# Fitting a nanobody to a helical face of ferredoxin

Let's begin with a tryptophan. It sits on a helix of our target, a ferredoxin, among leucines, valines and charged side chains, and a nanobody's CDR3 loop lies against it.

Here is the target, which may be one domain of the protein: MTSTTTQQQLFQYLEDRFSCAQACTACARACALRASLAASDGTAEEELVRRKGILCAEVCDATCRVLSEQGPADEAGVRVRLEWCRTVCLECAHAFDGQPGAEDGAKACRECAQSCTDLLASLA

Here is the starting nanobody: QVKLQESGGGLVQPGESLTLSCAVSVRDLSDFSLGWYRQAPGKQREMVASILTDGTTEYLDSVKGRFTVSRDNTKNTVKLQMNSLKPEDTAIYYCNAILIDGYGPGLYWGQGTQVTVSS

Predicted starting complex, target first:
Amino acid sequence: MTSTTTQQQLFQYLEDRFSCAQACTACARACALRASLAASDGTAEEELVRRKGILCAEVCDATCRVLSEQGPADEAGVRVRLEWCRTVCLECAHAFDGQPGAEDGAKACRECAQSCTDLLASLA
Amino acid sequence: QVKLQESGGGLVQPGESLTLSCAVSVRDLSDFSLGWYRQAPGKQREMVASILTDGTTEYLDSVKGRFTVSRDNTKNTVKLQMNSLKPEDTAIYYCNAILIDGYGPGLYWGQGTQVTVSS
Repeated sequence: MTSTTTQQQLFQYLEDRFSCAQACTACARACALRASLAASDGTAEEELVRRKGILCAEVCDATCRVLSEQGPADEAGVRVRLEWCRTVCLECAHAFDGQPGAEDGAKACRECAQSCTDLLASLA
Repeated sequence: QVKLQESGGGLVQPGESLTLSCAVSVRDLSDFSLGWYRQAPGKQREMVASILTDGTTEYLDSVKGRFTVSRDNTKNTVKLQMNSLKPEDTAIYYCNAILIDGYGPGLYWGQGTQVTVSS
């Protein structure tokens, strides 16, 4: 009974960690694609999409790598990375909202932010 | 470097209100996402409210409708209005700032201010 409860907690943490790493990869890809297609017309909206998309892709890629380094990373460092990644994803999702061709990126950003939130709740 | 200082904590009765304030020592607050977190004894730190660079807010479900976060980029402050306080709101409250344009984690914390709601 006690062993089963501890295994359930570990299993949930590992599932959340894996799901978060997958969400970060998907988000990085979606953000990089939309940023690469941003018009060079000089509008403030398209420049914001490009800048936020590039930043979000970089942060999500870095976060995925941290989540893959299970042995060396400490819990405090993982928490900092997840808080940062979640916030950057939300910022990017808001920059993408209402912009042509950015719907998939906004969704990926919100799913990644939710995955970071879920993983933070599973750290213990 | 970036420094955050909270104020406004204290001891109150259930149902009362408090306003927390956080001074953020930066040149341009508009590049930062801001938030309030809390940590009760024996619990992990949890996000209570956040306010993004565009002013969009998010709240922990248990404080929605009772707490309001706001920012003033000209005064470099972020505030948390806490109404209808309950004993379960007792915690150390931390202000945080996250630099959105940084390469690595640009995450900064204040020292915290104690909020105690009598049971």

Numbering runs sequentially along each chain, without an antibody scheme. Every structure, and every gain, loss or tie, is a computational estimate rather than a measurement. Each candidate is compared with its parent, the best design so far.

## Asp31→Thr, Asp101→Ser, Gly102→Phe and Gly104→Gln

The binder's Asp31, in CDR1, has no steady contact. The other three, in CDR3, only graze the target's Leu55 or that tryptophan, Trp84. With these mutations, the complex is predicted to form less readily, so the parent stays.

Phe102 settles against the target's Leu55 and Glu58, but Gln104 finds no partner and the binder's Pro105 loses Arg81. Replacing two flexible glycines may distort the loop.

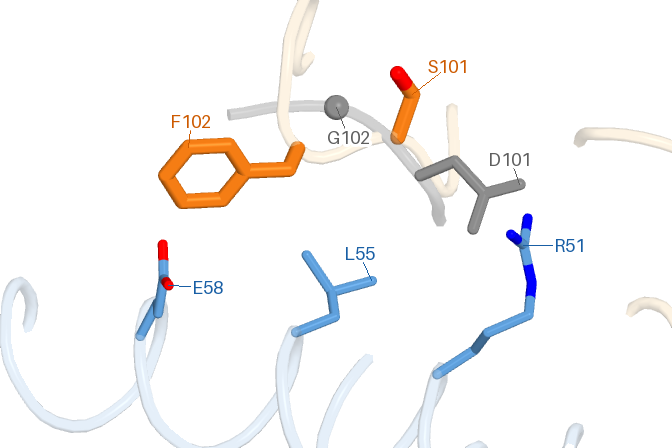
Gly102→Phe and Asp101→Ser near the target's Arg51, Leu55 and Glu58, with old side chains gray, new ones orange and target residues blue. Dashes in these pictures mark polar contacts in a single prediction; the description keeps to bonds found in a majority of the models.

## Ser33→Asn, Leu99→Tyr, Ile100→Phe and Tyr103→Pro

The binder's Ser33 skims the target's Thr87 and Glu91, Leu99 brushes Trp84, Ile100 rests on Glu91, and Tyr103 has no steady partner. Predicted binding heads sharply downward.

No reliable arrangement of the complex emerges. Two new rings and a proline may overwhelm CDR3, but we cannot assign blame.

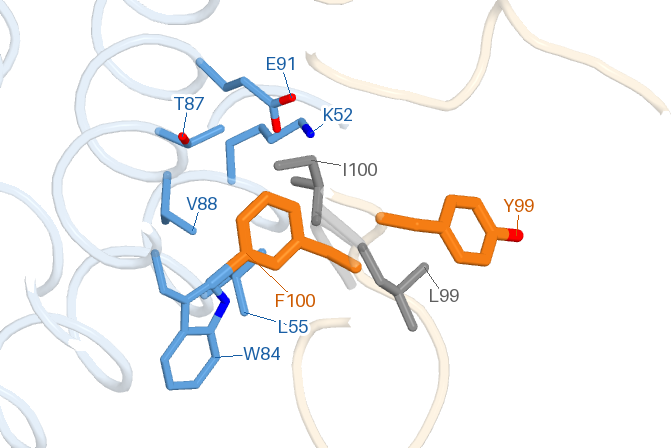
Ile100→Phe and Leu99→Tyr near the target's Leu55, Trp84, Val88 and Glu91.

## Glu58→Asp and Ile100→Lys

The binder's Glu58, in CDR2, grazes the target's Leu90, while Ile100 leans on Glu91. Given these mutations, we would expect greatly diminished binding.

Again the binder finds no convincing placement. Lysine beside a glutamate sounds attractive, but the target's Leu55, Val88 and Lys52 are also nearby and may make a positive charge unwelcome.

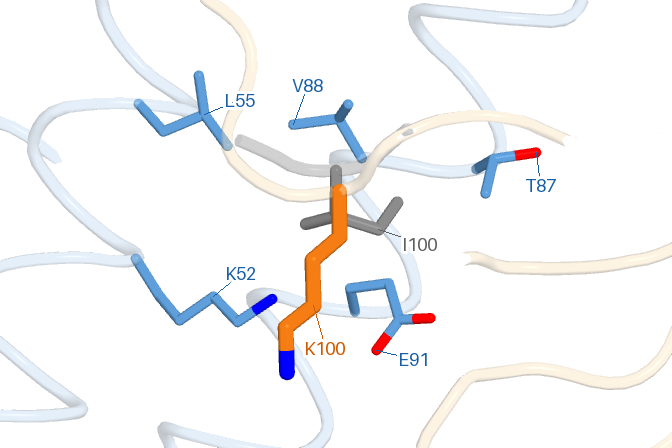
Ile100→Lys near the target's Lys52, Leu55, Val88 and Glu91.

## Thr56→Tyr and Gly102→Leu

The binder's Thr56, in CDR2, lies against the target's His94, and Gly102 just reaches Leu55 and Trp84. For this candidate, predicted affinity rises, and it becomes the parent.

Tyr56 stays on His94, while Leu102 packs against Leu55, plausibly burying hydrophobic surface that glycine cannot cover. The target's Arg86 trades a hydrogen bond with the binder's Tyr37 for a salt bridge with the binder's Glu58.

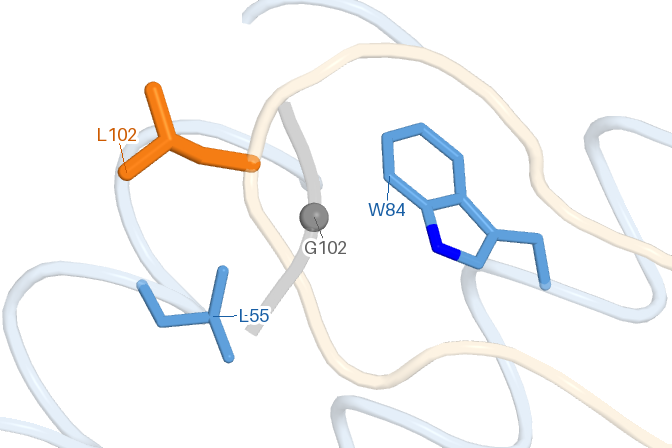
Gly102→Leu beside the target's Leu55 and Trp84.

## Tyr56→Thr and Gly104→Gln

The binder's Tyr56 covers the target's His94, and Gly104 brushes Trp84. The thing to know about this pair is that it weakens the modelled interaction.

Thr56 keeps His94 and adds a hydrogen bond to it. However, the binder's Leu99 loses its backbone hydrogen bond to Trp84, and Pro105 leaves Arg81. Both Gln104 candidates lose that arginine contact, hinting that the loop needs its glycine.

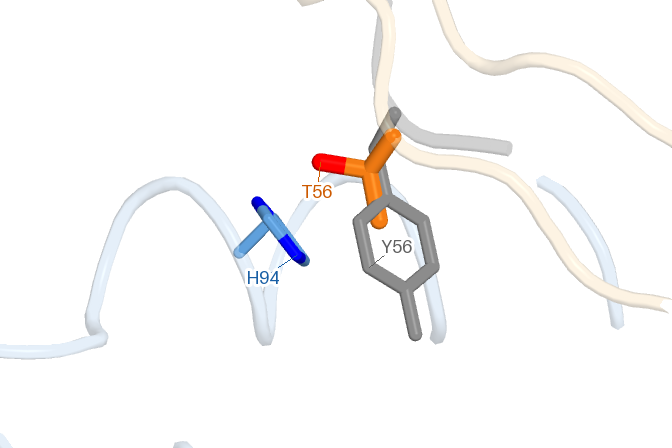
Tyr56→Thr beside the target's His94.

## Asp54→Glu and Tyr56→Ser

Both CDR2 residues meet the target's His94, Asp54 by hydrogen bonding and Tyr56 by packing. After the change, the complex is predicted to form about as readily, and we keep the parent.

Glu54 only grazes the target's Leu48, but the binder's Ser56 and Glu58 now hydrogen-bond to His94. The Arg86 salt bridge gives way to a hydrogen bond from Tyr37. These trades may cancel.

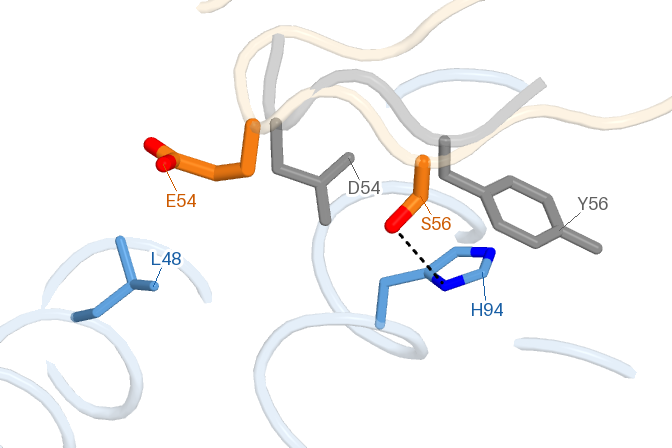
Tyr56→Ser and Asp54→Glu with the target's Leu48 and His94.

## Asp31→Ile, Leu52→Phe, Ile100→Leu and Asp101→Ala

The binder's Leu52, in CDR2, sits on the target's Leu90 and Glu91, and Ile100 on Glu91. Asp101 skims Leu55, Val59 and Trp84, while Asp31 has no steady contact. Predicted binding moves upward, and all four mutations carry forward.

Phe52 spans Leu90, Glu91 and His94, Leu100 adds Leu55 and Val88, and the binder's Ser33 hydrogen-bonds to Glu91. Ile31 and Ala101 contribute little contact. Broader hydrophobic coverage may outweigh losing the Arg86 salt bridge and Tyr37's hydrogen bond to the target's Glu83.

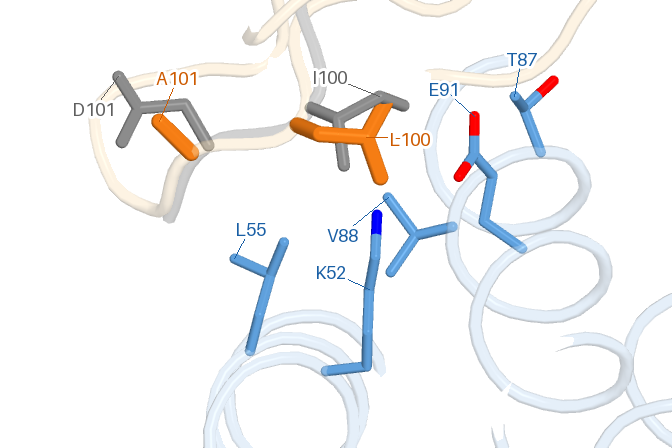
Ile100→Leu and Asp101→Ala near the target's Leu55, Val88 and Glu91.

## Tyr56→Thr and Leu107→Asp

The binder's Tyr56 rests on the target's His94, and Leu107, late in CDR3, on Val80 and Glu83. Here the model expects much poorer binding.

Thr56 hydrogen-bonds to His94, though Asp54 no longer does, and Asp107 hardly reaches either neighbor. A carboxylate probably suits neither a greasy valine nor another acid.

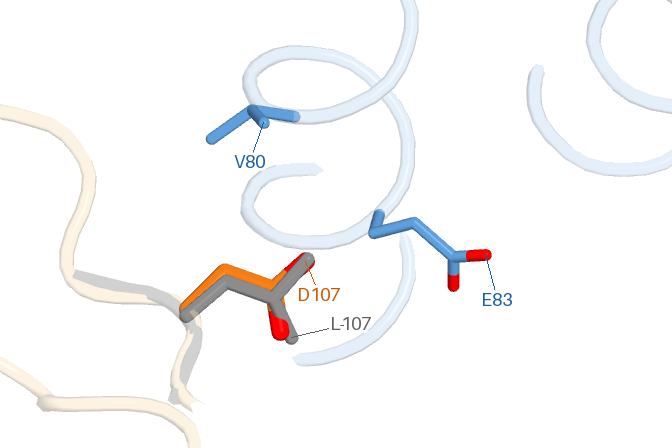
Leu107→Asp beside the target's Val80 and Glu83.

## Asp54→Asn, Tyr56→Trp, Ile98→Tyr and Pro105→Ile

The binder's Asp54 and Tyr56 hold the target's His94. Ile98 packs against Trp84 and Thr87, and Pro105 against Val80, Arg81 and Trp84. Relative to the parent, predicted affinity falls steeply.

There is no trustworthy complex to inspect. Enlarging two residues that meet Trp84 could crowd it, although the CDR2 mutations may also matter.

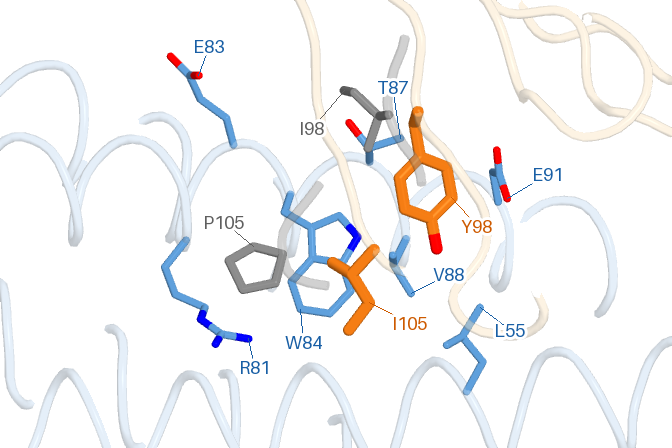
Ile98→Tyr and Pro105→Ile near the target's Arg81, Trp84 and Thr87.

## Ser33→Phe and Ala101→Gln

The binder's Ser33 hydrogen-bonds to the target's Glu91, and Ala101 brushes Leu55 and Trp84. This pair leaves the modelled interaction essentially alone, so the parent stands.

Phe33 packs on Thr87 and Glu91, perhaps compensating for the missing hydrogen bond. Gln101 remains peripheral, and Leu100 slips off Leu55.

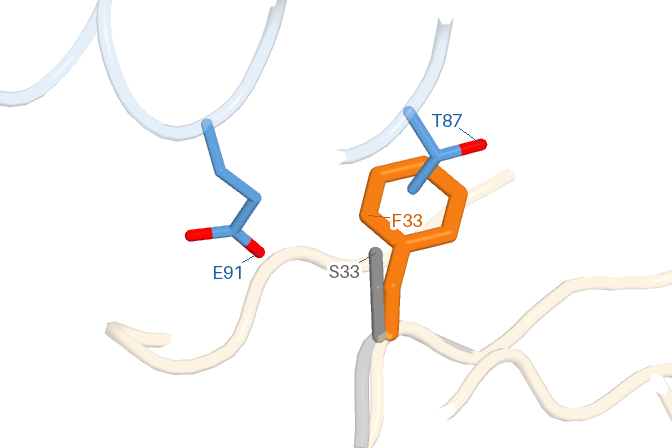
Ser33→Phe beside the target's Thr87 and Glu91.

## Pro105→Leu and Gly106→Asn

The binder's Pro105 nestles among the target's Val80, Arg81 and Trp84, and Gly106 skims Trp84. Once they are replaced, the complex is predicted to form far less readily.

Leu105 keeps the same partners, while Asn106 has none. Farther away, the binder gains contacts at Glu83 but loses hydrogen bonds to Glu91 and His94. Proline and glycine may shape the loop that positions everything else.

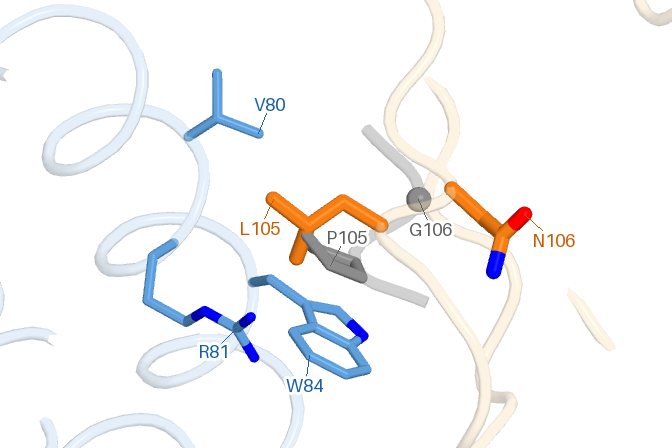
Pro105→Leu and Gly106→Asn near the target's Val80, Arg81 and Trp84.

## Phe52→Val and Leu107→Val

The binder's Phe52 covers the target's Leu90, Glu91 and His94, while Leu107 covers Val80 and Glu83. The predicted direction for binding is steeply down.

Val52 keeps only Glu91, and Val107 only Val80. Both remain hydrophobic, so the likely problem is reach.

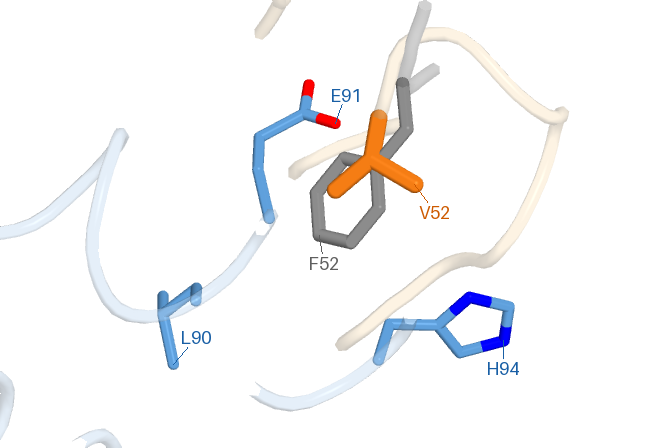
Phe52→Val near the target's Leu90, Glu91 and His94.

## Phe52→His, Tyr56→Thr, Ile98→His and Ala101→Phe

The binder's Phe52 and Tyr56 share the target's His94, Ile98 rests on Trp84 and Thr87, and Ala101 grazes Leu55 and Trp84. Given these mutations, the model expects heavily diminished binding.

No dependable binding mode appears. Polar histidines may be poor substitutes for two hydrophobic contacts, though four mutations leave the cause open.

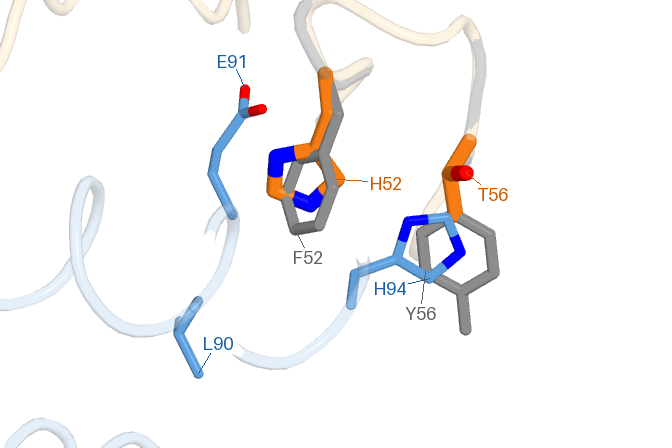
Phe52→His and Tyr56→Thr, laid onto the parent's pose, near the target's Leu90, Glu91 and His94.

## Phe52→Asn and Leu107→His

We return to the binder's Phe52, over the target's Leu90, Glu91 and His94, and Leu107, over Val80 and Glu83. For this candidate, computed affinity drops a long way.

The complex has no clear geometry. Plausibly, polar side chains cover Leu90 and Val80 poorly.

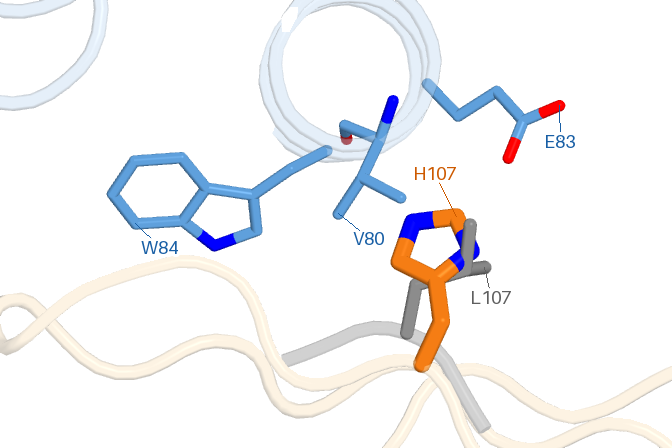
Leu107→His near the target's Val80, Glu83 and Trp84.

## Tyr56→Asp and Gly104→Arg

The binder's Tyr56 lies on the target's His94, with Gly104 just touching Trp84. Notice that this pair greatly weakens the predicted interaction.

Asp56 packs and hydrogen-bonds with His94, and Arg104 still only skims Trp84. The binder's Asp54 loses its hydrogen bond, and Leu100 leaves Leu55 and Val88. Losing the glycine may again hurt, as might placing an acid near the target's Asp97.

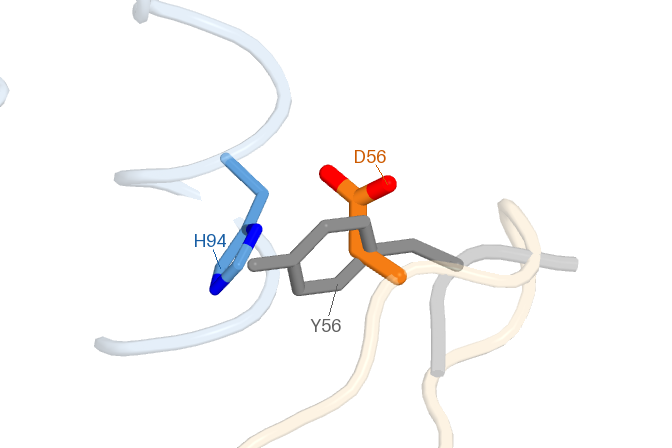
Tyr56→Asp beside the target's His94.

## Tyr56→Arg and Leu102→Ile

The binder's Tyr56 rests on the target's His94, and Leu102 on the target's Leu55 and Glu58. With these mutations, the complex is predicted to form more readily, and we keep both.

Ile102 retains leucine's partners. Arg56 stays on His94 and forms a salt bridge with the target's Asp97, while Tyr37 regains Glu83. Those gains may outweigh the like charge of the target's nearby Arg110 and Leu100's withdrawal from Leu55 and Val88.

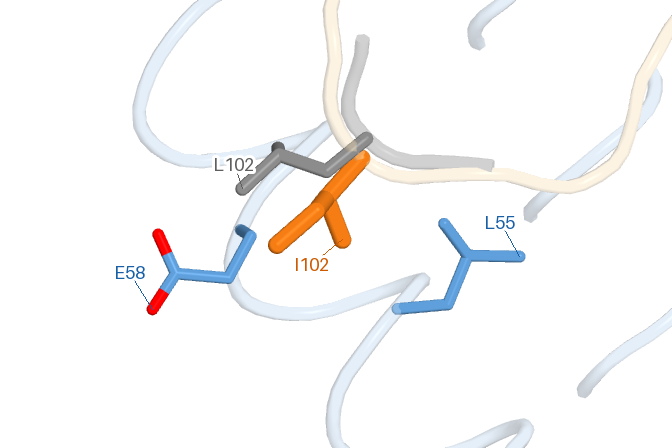
Leu102→Ile beside the target's Leu55 and Glu58.

## What this target wants

That candidate is the best overall, with a confidently modelled interface and far better predicted binding than the start. It carries Asp31→Ile, Leu52→Phe, Thr56→Arg, Ile100→Leu, Asp101→Ala and Gly102→Ile.

Here is its sequence: QVKLQESGGGLVQPGESLTLSCAVSVRDLSIFSLGWYRQAPGKQREMVASIFTDGRTEYLDSVKGRFTVSRDNTKNTVKLQMNSLKPEDTAIYYCNAILLAIYGPGLYWGQGTQVTVSS

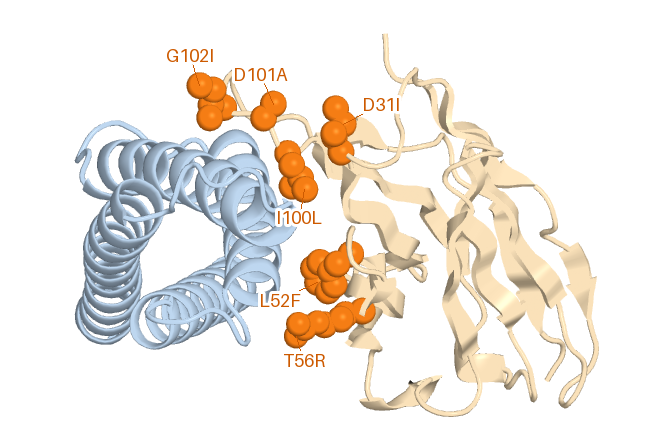
The whole final complex, with the target pale blue, the binder pale orange and side chains that differ from the start as orange spheres.

Mutations always came in groups, so preferences at single positions are inferences. The predictions favor hydrophobic coverage of the helical face: the binder's Phe52 across Leu90, Glu91 and His94, Ile98 and Pro105 against Trp84, Leu107 on Val80, and leucine or isoleucine at 100 and 102, facing Glu91 and Leu55 respectively.

Around that core, the favored design hydrogen-bonds to the target's Glu91 through Ser33 and Thr53, and to Glu83 through Tyr37. The binder's Glu58 pairs with Arg86. Position 56 accepts several side chains against His94, with arginine also reaching Asp97.

The predictions argue against small or polar residues at binder positions 52 and 107, lysine at 100, and aromatic rings at 98 or 100. They also favor leaving Gly104, Pro105 and Gly106 intact, where CDR3 passes the tryptophan we began with.